Minibinder design against a PIN domain protein from Oscillatoriales

The target is a nucleic-acid-binding protein from Oscillatoriales that contains a PIN domain.

Target sequence: MKRVLFDSDVVLDVLLERQPFFAASALALDAVGQGKVEGYIAGHSITNIFYLLRRHLGKEKSQEVLMNLMSKMVTAGVTDAVIRSAFSSGFKDFEDGVTYAAAAGVGVDYIVTRNIKDFRLGSIPAMLPEVFSNIILVSEGE

Starting binder sequence: MKLTEEQEKLVREFLEEHKDEIRRYRIYRDAFTPYILVVFFFKDGGLMIFYFHKNKVSKYPIPR

The predicted pose of the binder on its target:
Amino acid sequence: MKRVLFDSDVVLDVLLERQPFFAASALALDAVGQGKVEGYIAGHSITNIFYLLRRHLGKEKSQEVLMNLMSKMVTAGVTDAVIRSAFSSGFKDFEDGVTYAAAAGVGVDYIVTRNIKDFRLGSIPAMLPEVFSNIILVSEGE
Amino acid sequence: MKLTEEQEKLVREFLEEHKDEIRRYRIYRDAFTPYILVVFFFKDGGLMIFYFHKNKVSKYPIPR
Repeated sequence: MKRVLFDSDVVLDVLLERQPFFAASALALDAVGQGKVEGYIAGHSITNIFYLLRRHLGKEKSQEVLMNLMSKMVTAGVTDAVIRSAFSSGFKDFEDGVTYAAAAGVGVDYIVTRNIKDFRLGSIPAMLPEVFSNIILVSEGE
Repeated sequence: MKLTEEQEKLVREFLEEHKDEIRRYRIYRDAFTPYILVVFFFKDGGLMIFYFHKNKVSKYPIPR
């Protein structure tokens, strides 16, 4: 089973129904819900997601939504080793370096993000939600 | 999972309009939202997504 890390932008598209990105991101994330891939979210992304959800939905609803997400997703650990790896990664955006290092630490096969350029330095393939969905679902449709 | 009669009509109309272009379609109940997604798989590799919530439908093409 493929292991896939979902960047916070894709998750937020789904949880906040952000147009025009919602449909593609929702389809991509639902591959986890259907058990087609093992889905991961980096630990620091989870805290950022909660912060943004809380601003839009209030504390109680945000907790409910995030708990439901986490019932189907695995946290990619952001350990001391991950942070130190991010500093040496050469990524211009430190947060993206942490996301990548967390993904590498788990050994994911793909990163799904709307900002594929941000991950070009790494060897793990980064895909747009629509590209990922096409790969996962087109073969199923055969 | 079950579409309403009106939603099924929209799906059938789209299938008939593109019958030589569509290889298959599938219906998904989204795991993270209250939406039902109907994904049409085109022979050229493109997708069309209909997503239904209550009485609303949105259509989102994904080109090859």

All structures here are modeled, and every effect on binding is a prediction drawn from them, not a measurement.

In the first trial, R23A yields a binder predicted to be equivalent to the starting design, which remains the running best. Arg23, on the binder's first strand, only grazes the target's Gly141 and Glu142, and alanine makes no lasting contact. The long, charged side chain seems to contribute little in this design.

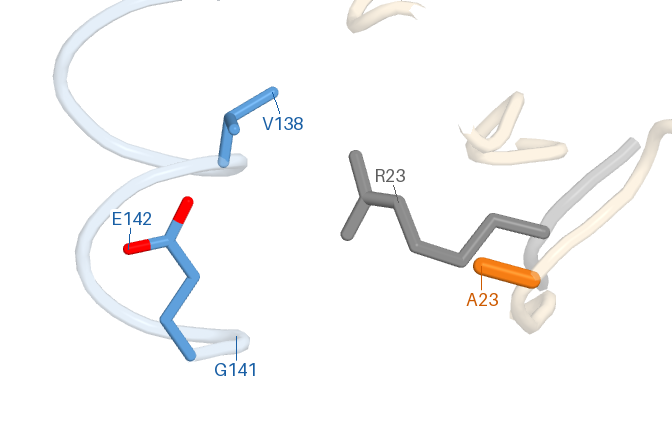
R23A near the target's Gly141 and Glu142, with the old side chain in gray, the new one in orange and target residues in blue. Dashes in these pictures mark polar contacts in a single prediction; some don't hold up in repeat predictions, and the text doesn't count them.

Our model suggests that D30E does not affect recognition of the target, so it is not kept. The binder's Asp30 lies in a loop, close to the target's own Asp30. The longer glutamate reaches the target's Ala26 but still puts one negative charge near another, and the binder's Thr33 loses contact with the target's Phe22.

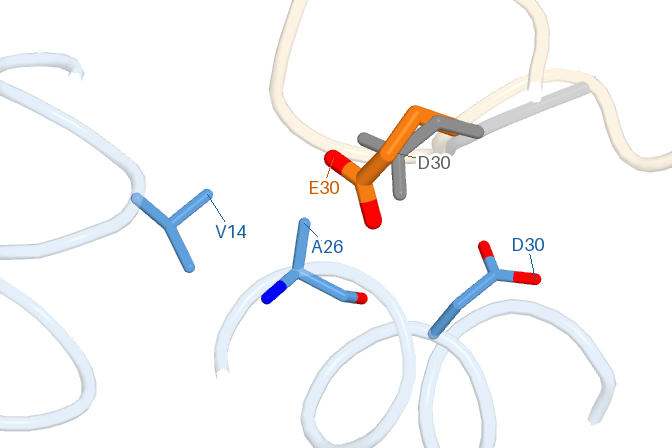
D30E with the target's Val14, Ala26 and Asp30.

The next trial is I62V. Predicted verdict: neutral, and the running best stays. Ile62, on the binder's fourth strand, rests against the target's Glu130, and valine does the same. Both side chains are branched and nonpolar, and the extra carbon of isoleucine appears dispensable.

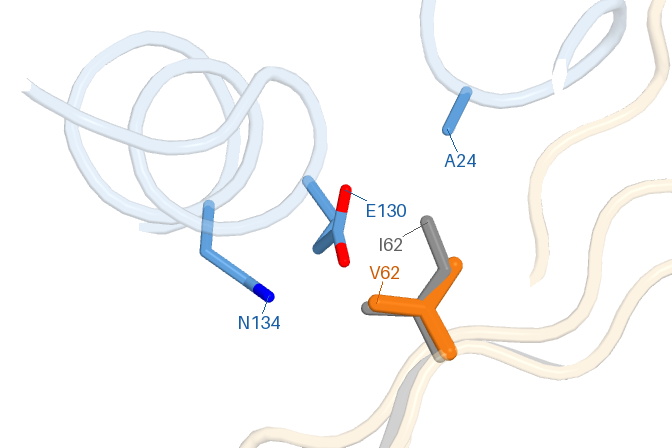
I62V with the target's Ala24, Glu130 and Asn134.

As far as predicted binding goes, F41W is neutral and is set aside. Phe41, on the binder's second strand, lies against the target's Leu137. Tryptophan keeps that contact and extends to Val138, while the binder's Phe32 picks up the target's Gly33. This hydrophobic patch evidently has room for a larger ring without rewarding it.

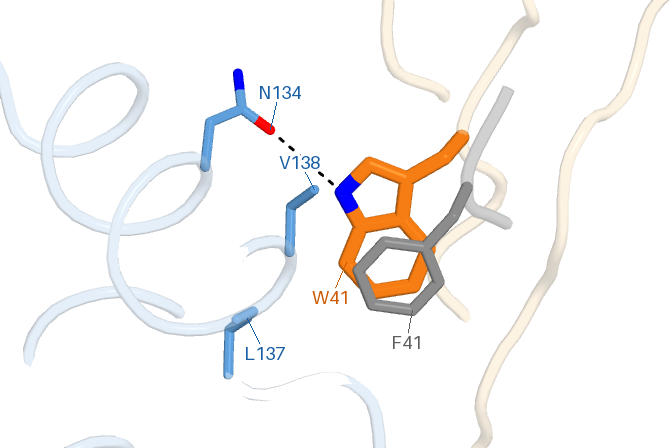
F41W with the target's Asn134, Leu137 and Val138.

Once G46L is introduced, the modeled interaction persists essentially unaltered, and glycine stays. Neither residue at this third-strand position settles against the target, so the added hydrophobic bulk finds no partner there. Elsewhere, the binder's Tyr60 trades contact with the target's Ala24 for a hydrogen bond to Gln19.

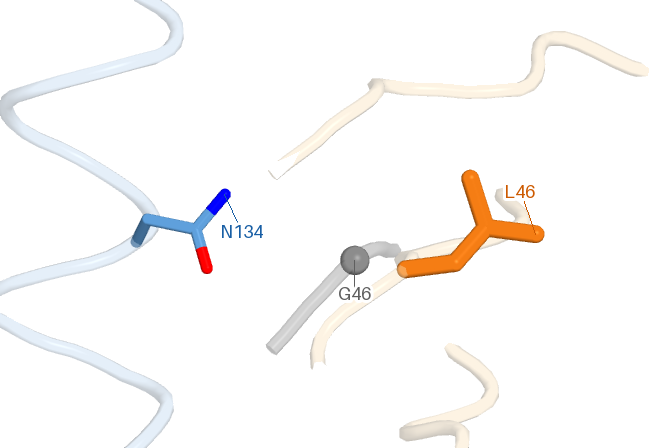
G46L with the target's Asn134.

R24T yields a binder computed to be on a par with the running best and is not adopted. Arg24, on the binder's first strand, touches the target's Gly141. The placement of the threonine variant is too uncertain to say what takes over from that contact.

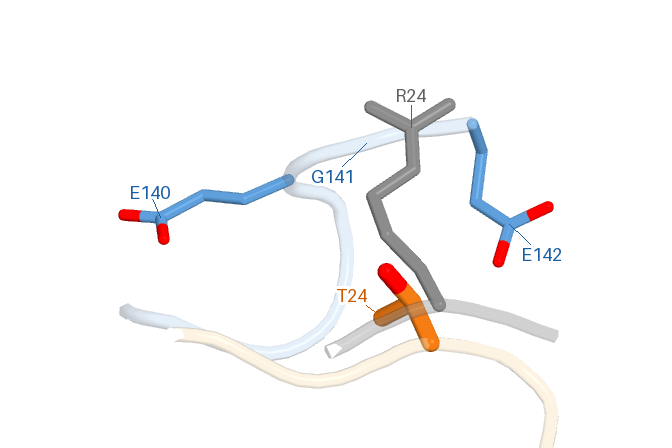
R24T with the target's Glu140, Gly141 and Glu142.

The model suggests that R23K leaves recognition of the target about the same, so arginine stays. Lysine turns the glancing contact of the binder's Arg23 into a salt bridge with the target's Glu142. Since alanine fares similarly, a charge pair here seems worth little, perhaps because Glu142 is the last residue of the target chain and likely to be mobile.

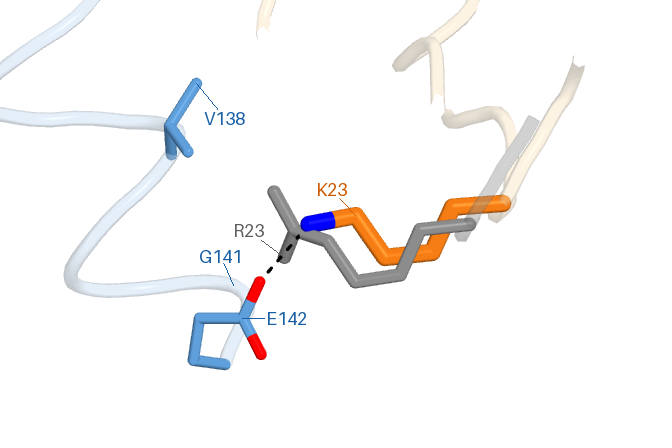
R23K with the target's Val138, Gly141 and Glu142.

Next comes F32I. Predicted verdict: loss, and it is dropped. Phe32 reaches from a binder loop to the target's Leu29, Leu69 and Lys72, whose nonpolar carbons suit a broad, flat ring. The shorter, branched isoleucine may fail to fill that space, although the variant's structure is too unreliable to confirm this.

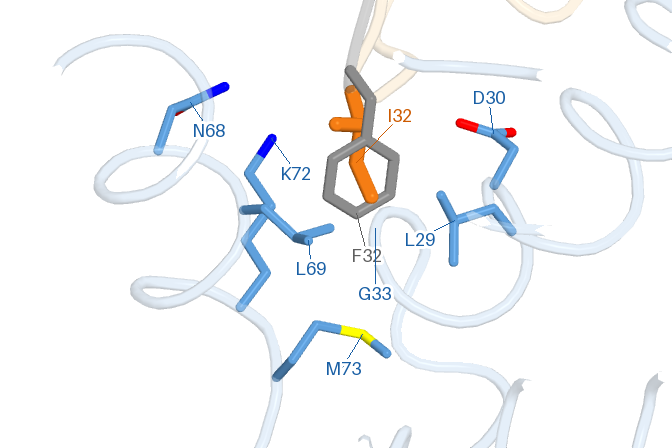
F32I with the target's Leu29, Leu69, Lys72 and neighboring residues.

For predicted binding, L47M is beneficial and becomes the running best. Leu47, on the binder's third strand, contacts the target's Asn134. Methionine keeps that contact and adds Ser133 and Val138, while the binder's Leu37 gains the target's Ala26. A longer, unbranched side chain can probably follow the surface of this target helix more closely than leucine can.

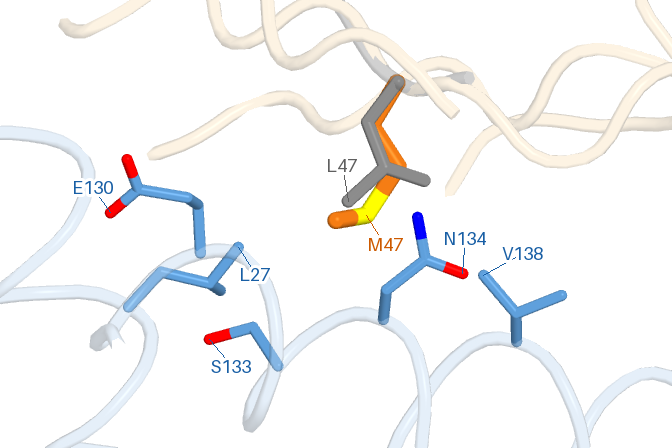
L47M with the target's Ser133, Asn134 and Val138.

Once D44E is added, the predicted interaction strengthens, and the replacement is carried forward with L47M. Neither acid at this binder loop position makes steady contact with the target, so the effect is presumably indirect. The binder's Arg23 now rests on the target's Glu142, Arg24 hydrogen bonds to the backbone of that same residue, and Phe41 meets the target's Glu140 in place of Val138. The binder's Tyr28 slips off the target's Leu27. A better fit around the end of the target chain may account for the gain.

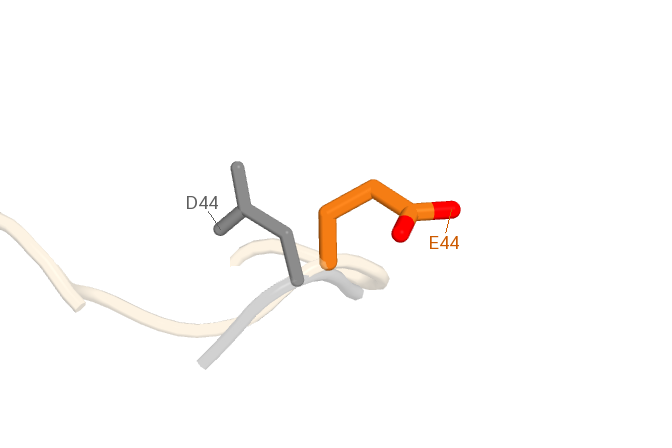
D44E, with no target residue close enough to be drawn.

Y28F, applied to this design, is predicted to yield a looser binder and is discarded. Tyr28, on the binder's first strand, touches the target's Gln34 and hydrogen bonds to Glu140. Without the hydroxyl, the ring lies against the target's Leu27 and Asp30 instead. The binder's Arg23 and Arg24 also lose their hold on the target's Glu142, and a new contact between the binder's Thr33 and the target's Val14 apparently does not compensate.

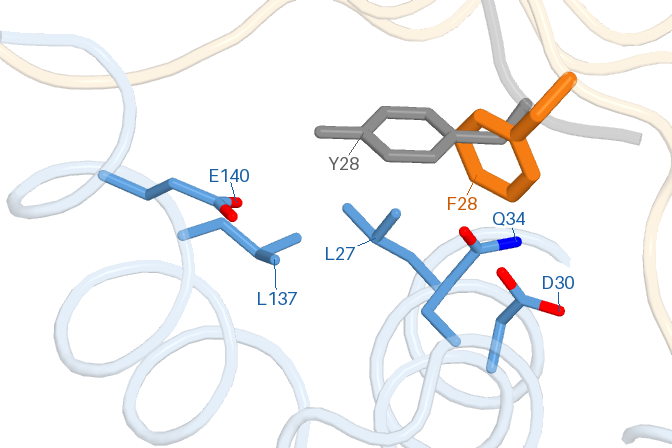
Y28F with the target's Leu27, Asp30, Gln34 and Glu140.

Our model suggests that S58G greatly enhances recognition of the target, and it joins L47M and D44E in the running best. Neither serine nor glycine at this fourth-strand position has a stable contact with the target. The only contact gained is between the binder's Tyr28 and the target's Leu27, which hardly explains so large an effect. Glycine may let the binder's strands settle differently, but that is conjecture.

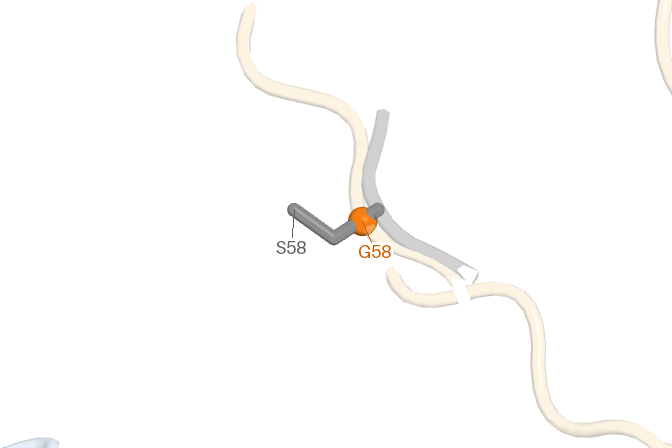
S58G, with no target residue near enough to be shown.

The following trial is D30S. Predicted verdict: neutral, so aspartate stays. The binder's Asp30 sits against the target's Asp30, and serine exchanges that pairing of like charges for a hydrogen bond. The chemistry looks more favorable, yet aspartate, glutamate and serine all fare about the same. Solvent may screen the repulsion enough to make it unimportant.

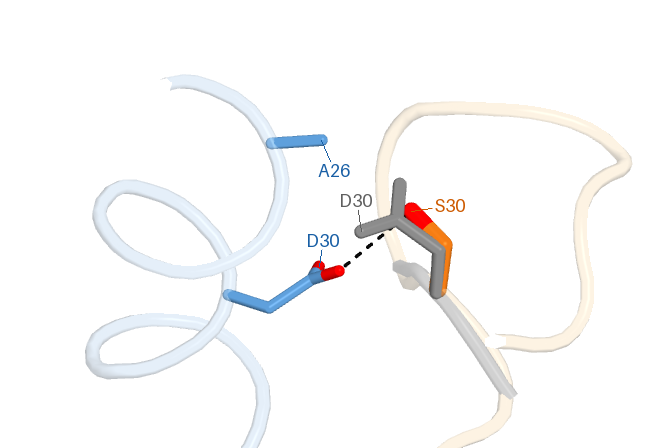
D30S with the target's Ala26 and Asp30.

Tried again on the design that now carries S58G, Y28F is detrimental to predicted binding and is not kept. Here the binder's Tyr28 lies against the target's Leu27 and Gln34, whereas phenylalanine touches only the target's Asp30. The binder's Arg26 gains a hydrogen bond to the target's Gln34 but comes near the like charge of Lys36, and the binder's Arg24 again loses its bond to the backbone of the target's Glu142. This time tyrosine has no hydrogen bond to Glu140 to lose, so the likelier explanation for both trials is that the hydroxyl helps position the ring and its strand.

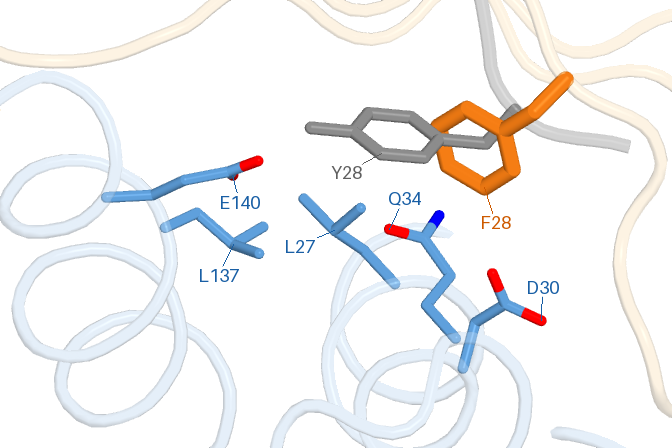
Y28F in the S58G background, with the target's Leu27, Asp30, Gln34 and Glu140.

With A31E introduced, the modeled interaction remains much as it was, and the running best is unchanged. The binder's Ala31, in the loop beside Phe32, hydrogen bonds through its backbone to the target's Asp30 and Asn68 and touches Lys72. Glutamate preserves all of this and adds contact with Gly33. The binder's Arg26 and Arg29 also gain hydrogen bonds, to the target's Glu140 and Gln34 respectively, without evident benefit. Backbone bonding may be why the position accepts so different a side chain.

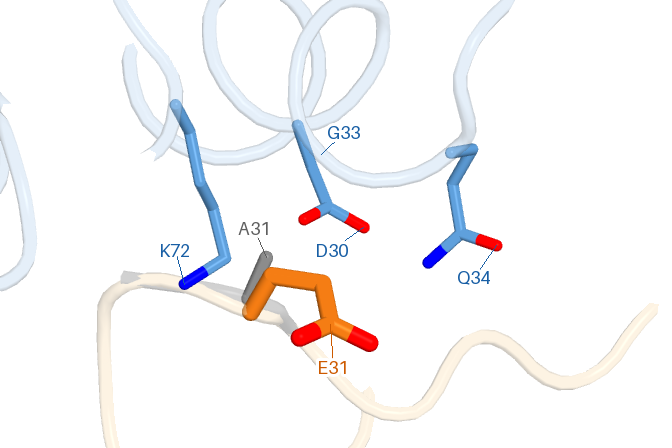
A31E with the target's Asp30, Gly33, Gln34 and Lys72.

V39L yields what is predicted to be a looser binder, so valine is retained. Both residues, on the binder's second strand, contact the target's Leu27. With leucine, however, the binder's Tyr28 leaves the target's Leu27, Leu37 leaves Ala26, and Arg24 loses its bond to Glu142. New contacts, including a salt bridge from the binder's Lys56 to the target's Glu17, do not make up the difference. The bulkier residue probably crowds a spot that valine already fills.

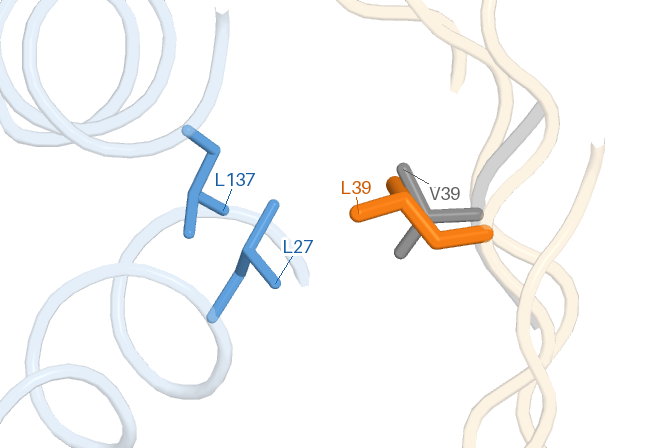
V39L with the target's Leu27 and Leu137.

According to the model, A31S makes no real difference to recognition, and it is not carried forward. Serine keeps the binder's backbone bond to the target's Asp30 and the contact with Lys72, and its hydroxyl also bonds to that aspartate. The bond to the target's Asn68 disappears, as does contact between the binder's Phe32 and the target's Val32. These changes appear to cancel.

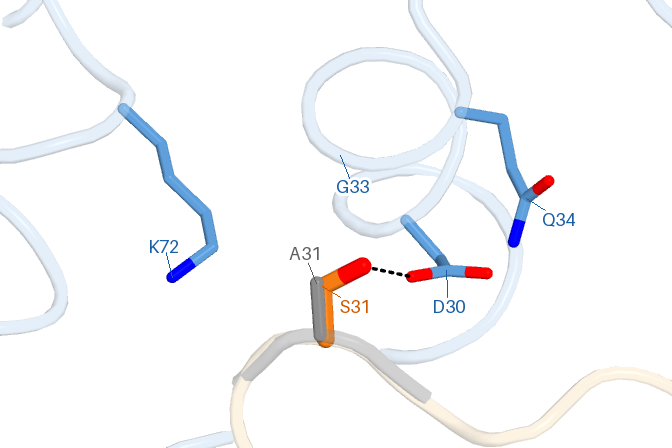
A31S with the target's Asp30, Gly33, Gln34 and Lys72.

The next replacement is R26Y. Predicted verdict: a large loss, and it is rejected. Arg26, on the binder's first strand, forms a salt bridge with the target's Glu140, while the uncharged tyrosine finds no steady partner. The binder's Arg23 also comes away from the target's Gly141 and Glu142, and the binder's Phe41 moves from Glu140 to Val138. The salt bridge plausibly holds this acidic end of the target against the binder.

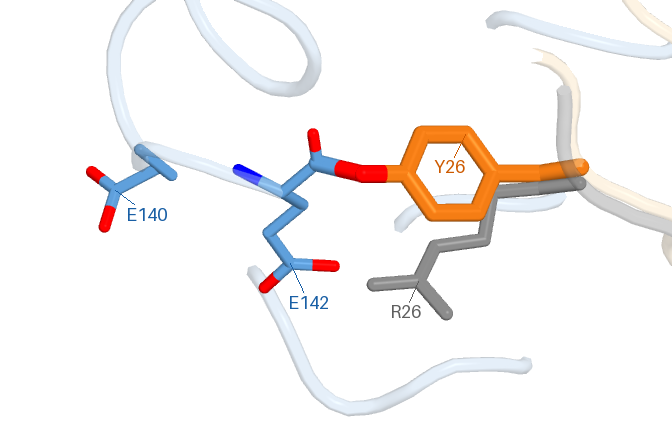
R26Y with the target's Glu140 and Glu142.

As far as computed binding goes, A31G is detrimental, so alanine stays. Glycine gives up the binder's backbone bonds to the target's Asp30 and Asn68 and bonds to Lys72 instead. The binder's Arg23 loses its target contacts, and although the binder's Asp30 is no longer near the target's Asp30, that does not rescue the design. Since glutamate and serine are tolerated, the loop probably needs some side chain here to limit its flexibility.

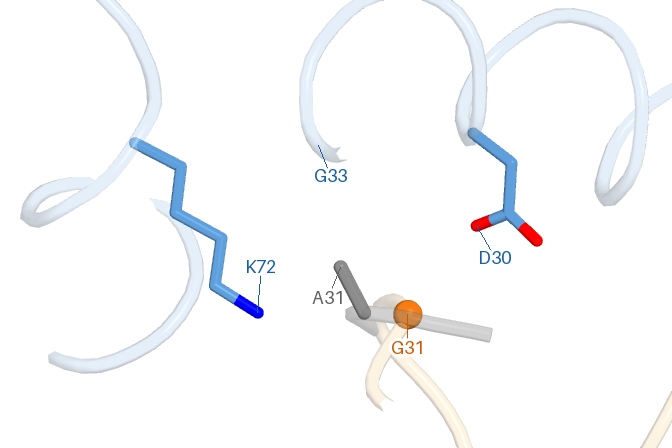
A31G with the target's Asp30, Gly33 and Lys72.

The best design overall carries D44E, L47M and S58G. It is predicted to bind far better than the starting design, and its interface is modeled with confidence.

Final binder sequence: MKLTEEQEKLVREFLEEHKDEIRRYRIYRDAFTPYILVVFFFKEGGMMIFYFHKNKVGKYPIPR

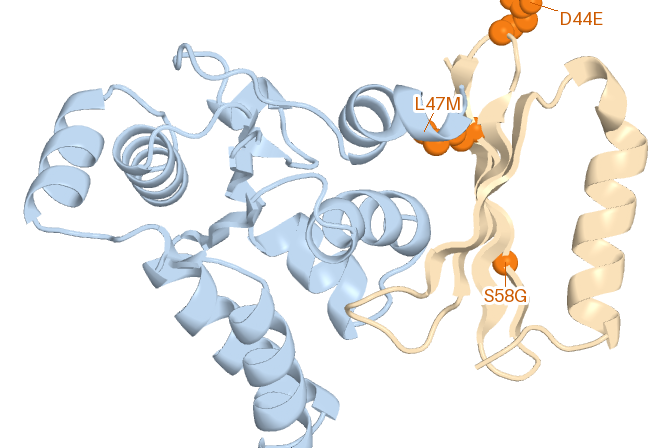
The final complex, with the target in pale blue, the binder in pale orange and side chains that differ from the start as orange spheres.

For this target, the predictions favor a nonpolar surface over the helix bearing Phe22, Ala23, Ala26 and Leu27. The binder supplies it with Leu37, Val39 and Ile49, flanked by Tyr35, Tyr51 and Tyr60, which hydrogen bond to the target's Glu17, Gln19 and Glu130 respectively. Of these, only position 39 is tested, and it prefers compact valine to leucine. The binder's Phe32 suits the patch around the target's Leu29, Leu69 and Lys72, and flexible Met47 suits the target's Ser133 and Asn134.

The models also favor arginine at binder position 26 to pair with the target's Glu140, tyrosine at 28, an aromatic ring at 41, and alanine, serine or glutamate at 31 to maintain the backbone bond to the target's Asp30. Glu44 and especially Gly58 help without steady target contact, so positions away from the interface deserve attention. Binder positions 23, 24, 30, 46 and 62 tolerate the replacements tried, and an added salt bridge or hydrogen bond does not by itself bring a predicted gain. The predictions argue against tyrosine at 26 above all, and also against phenylalanine at 28, glycine at 31, isoleucine at 32 and leucine at 39.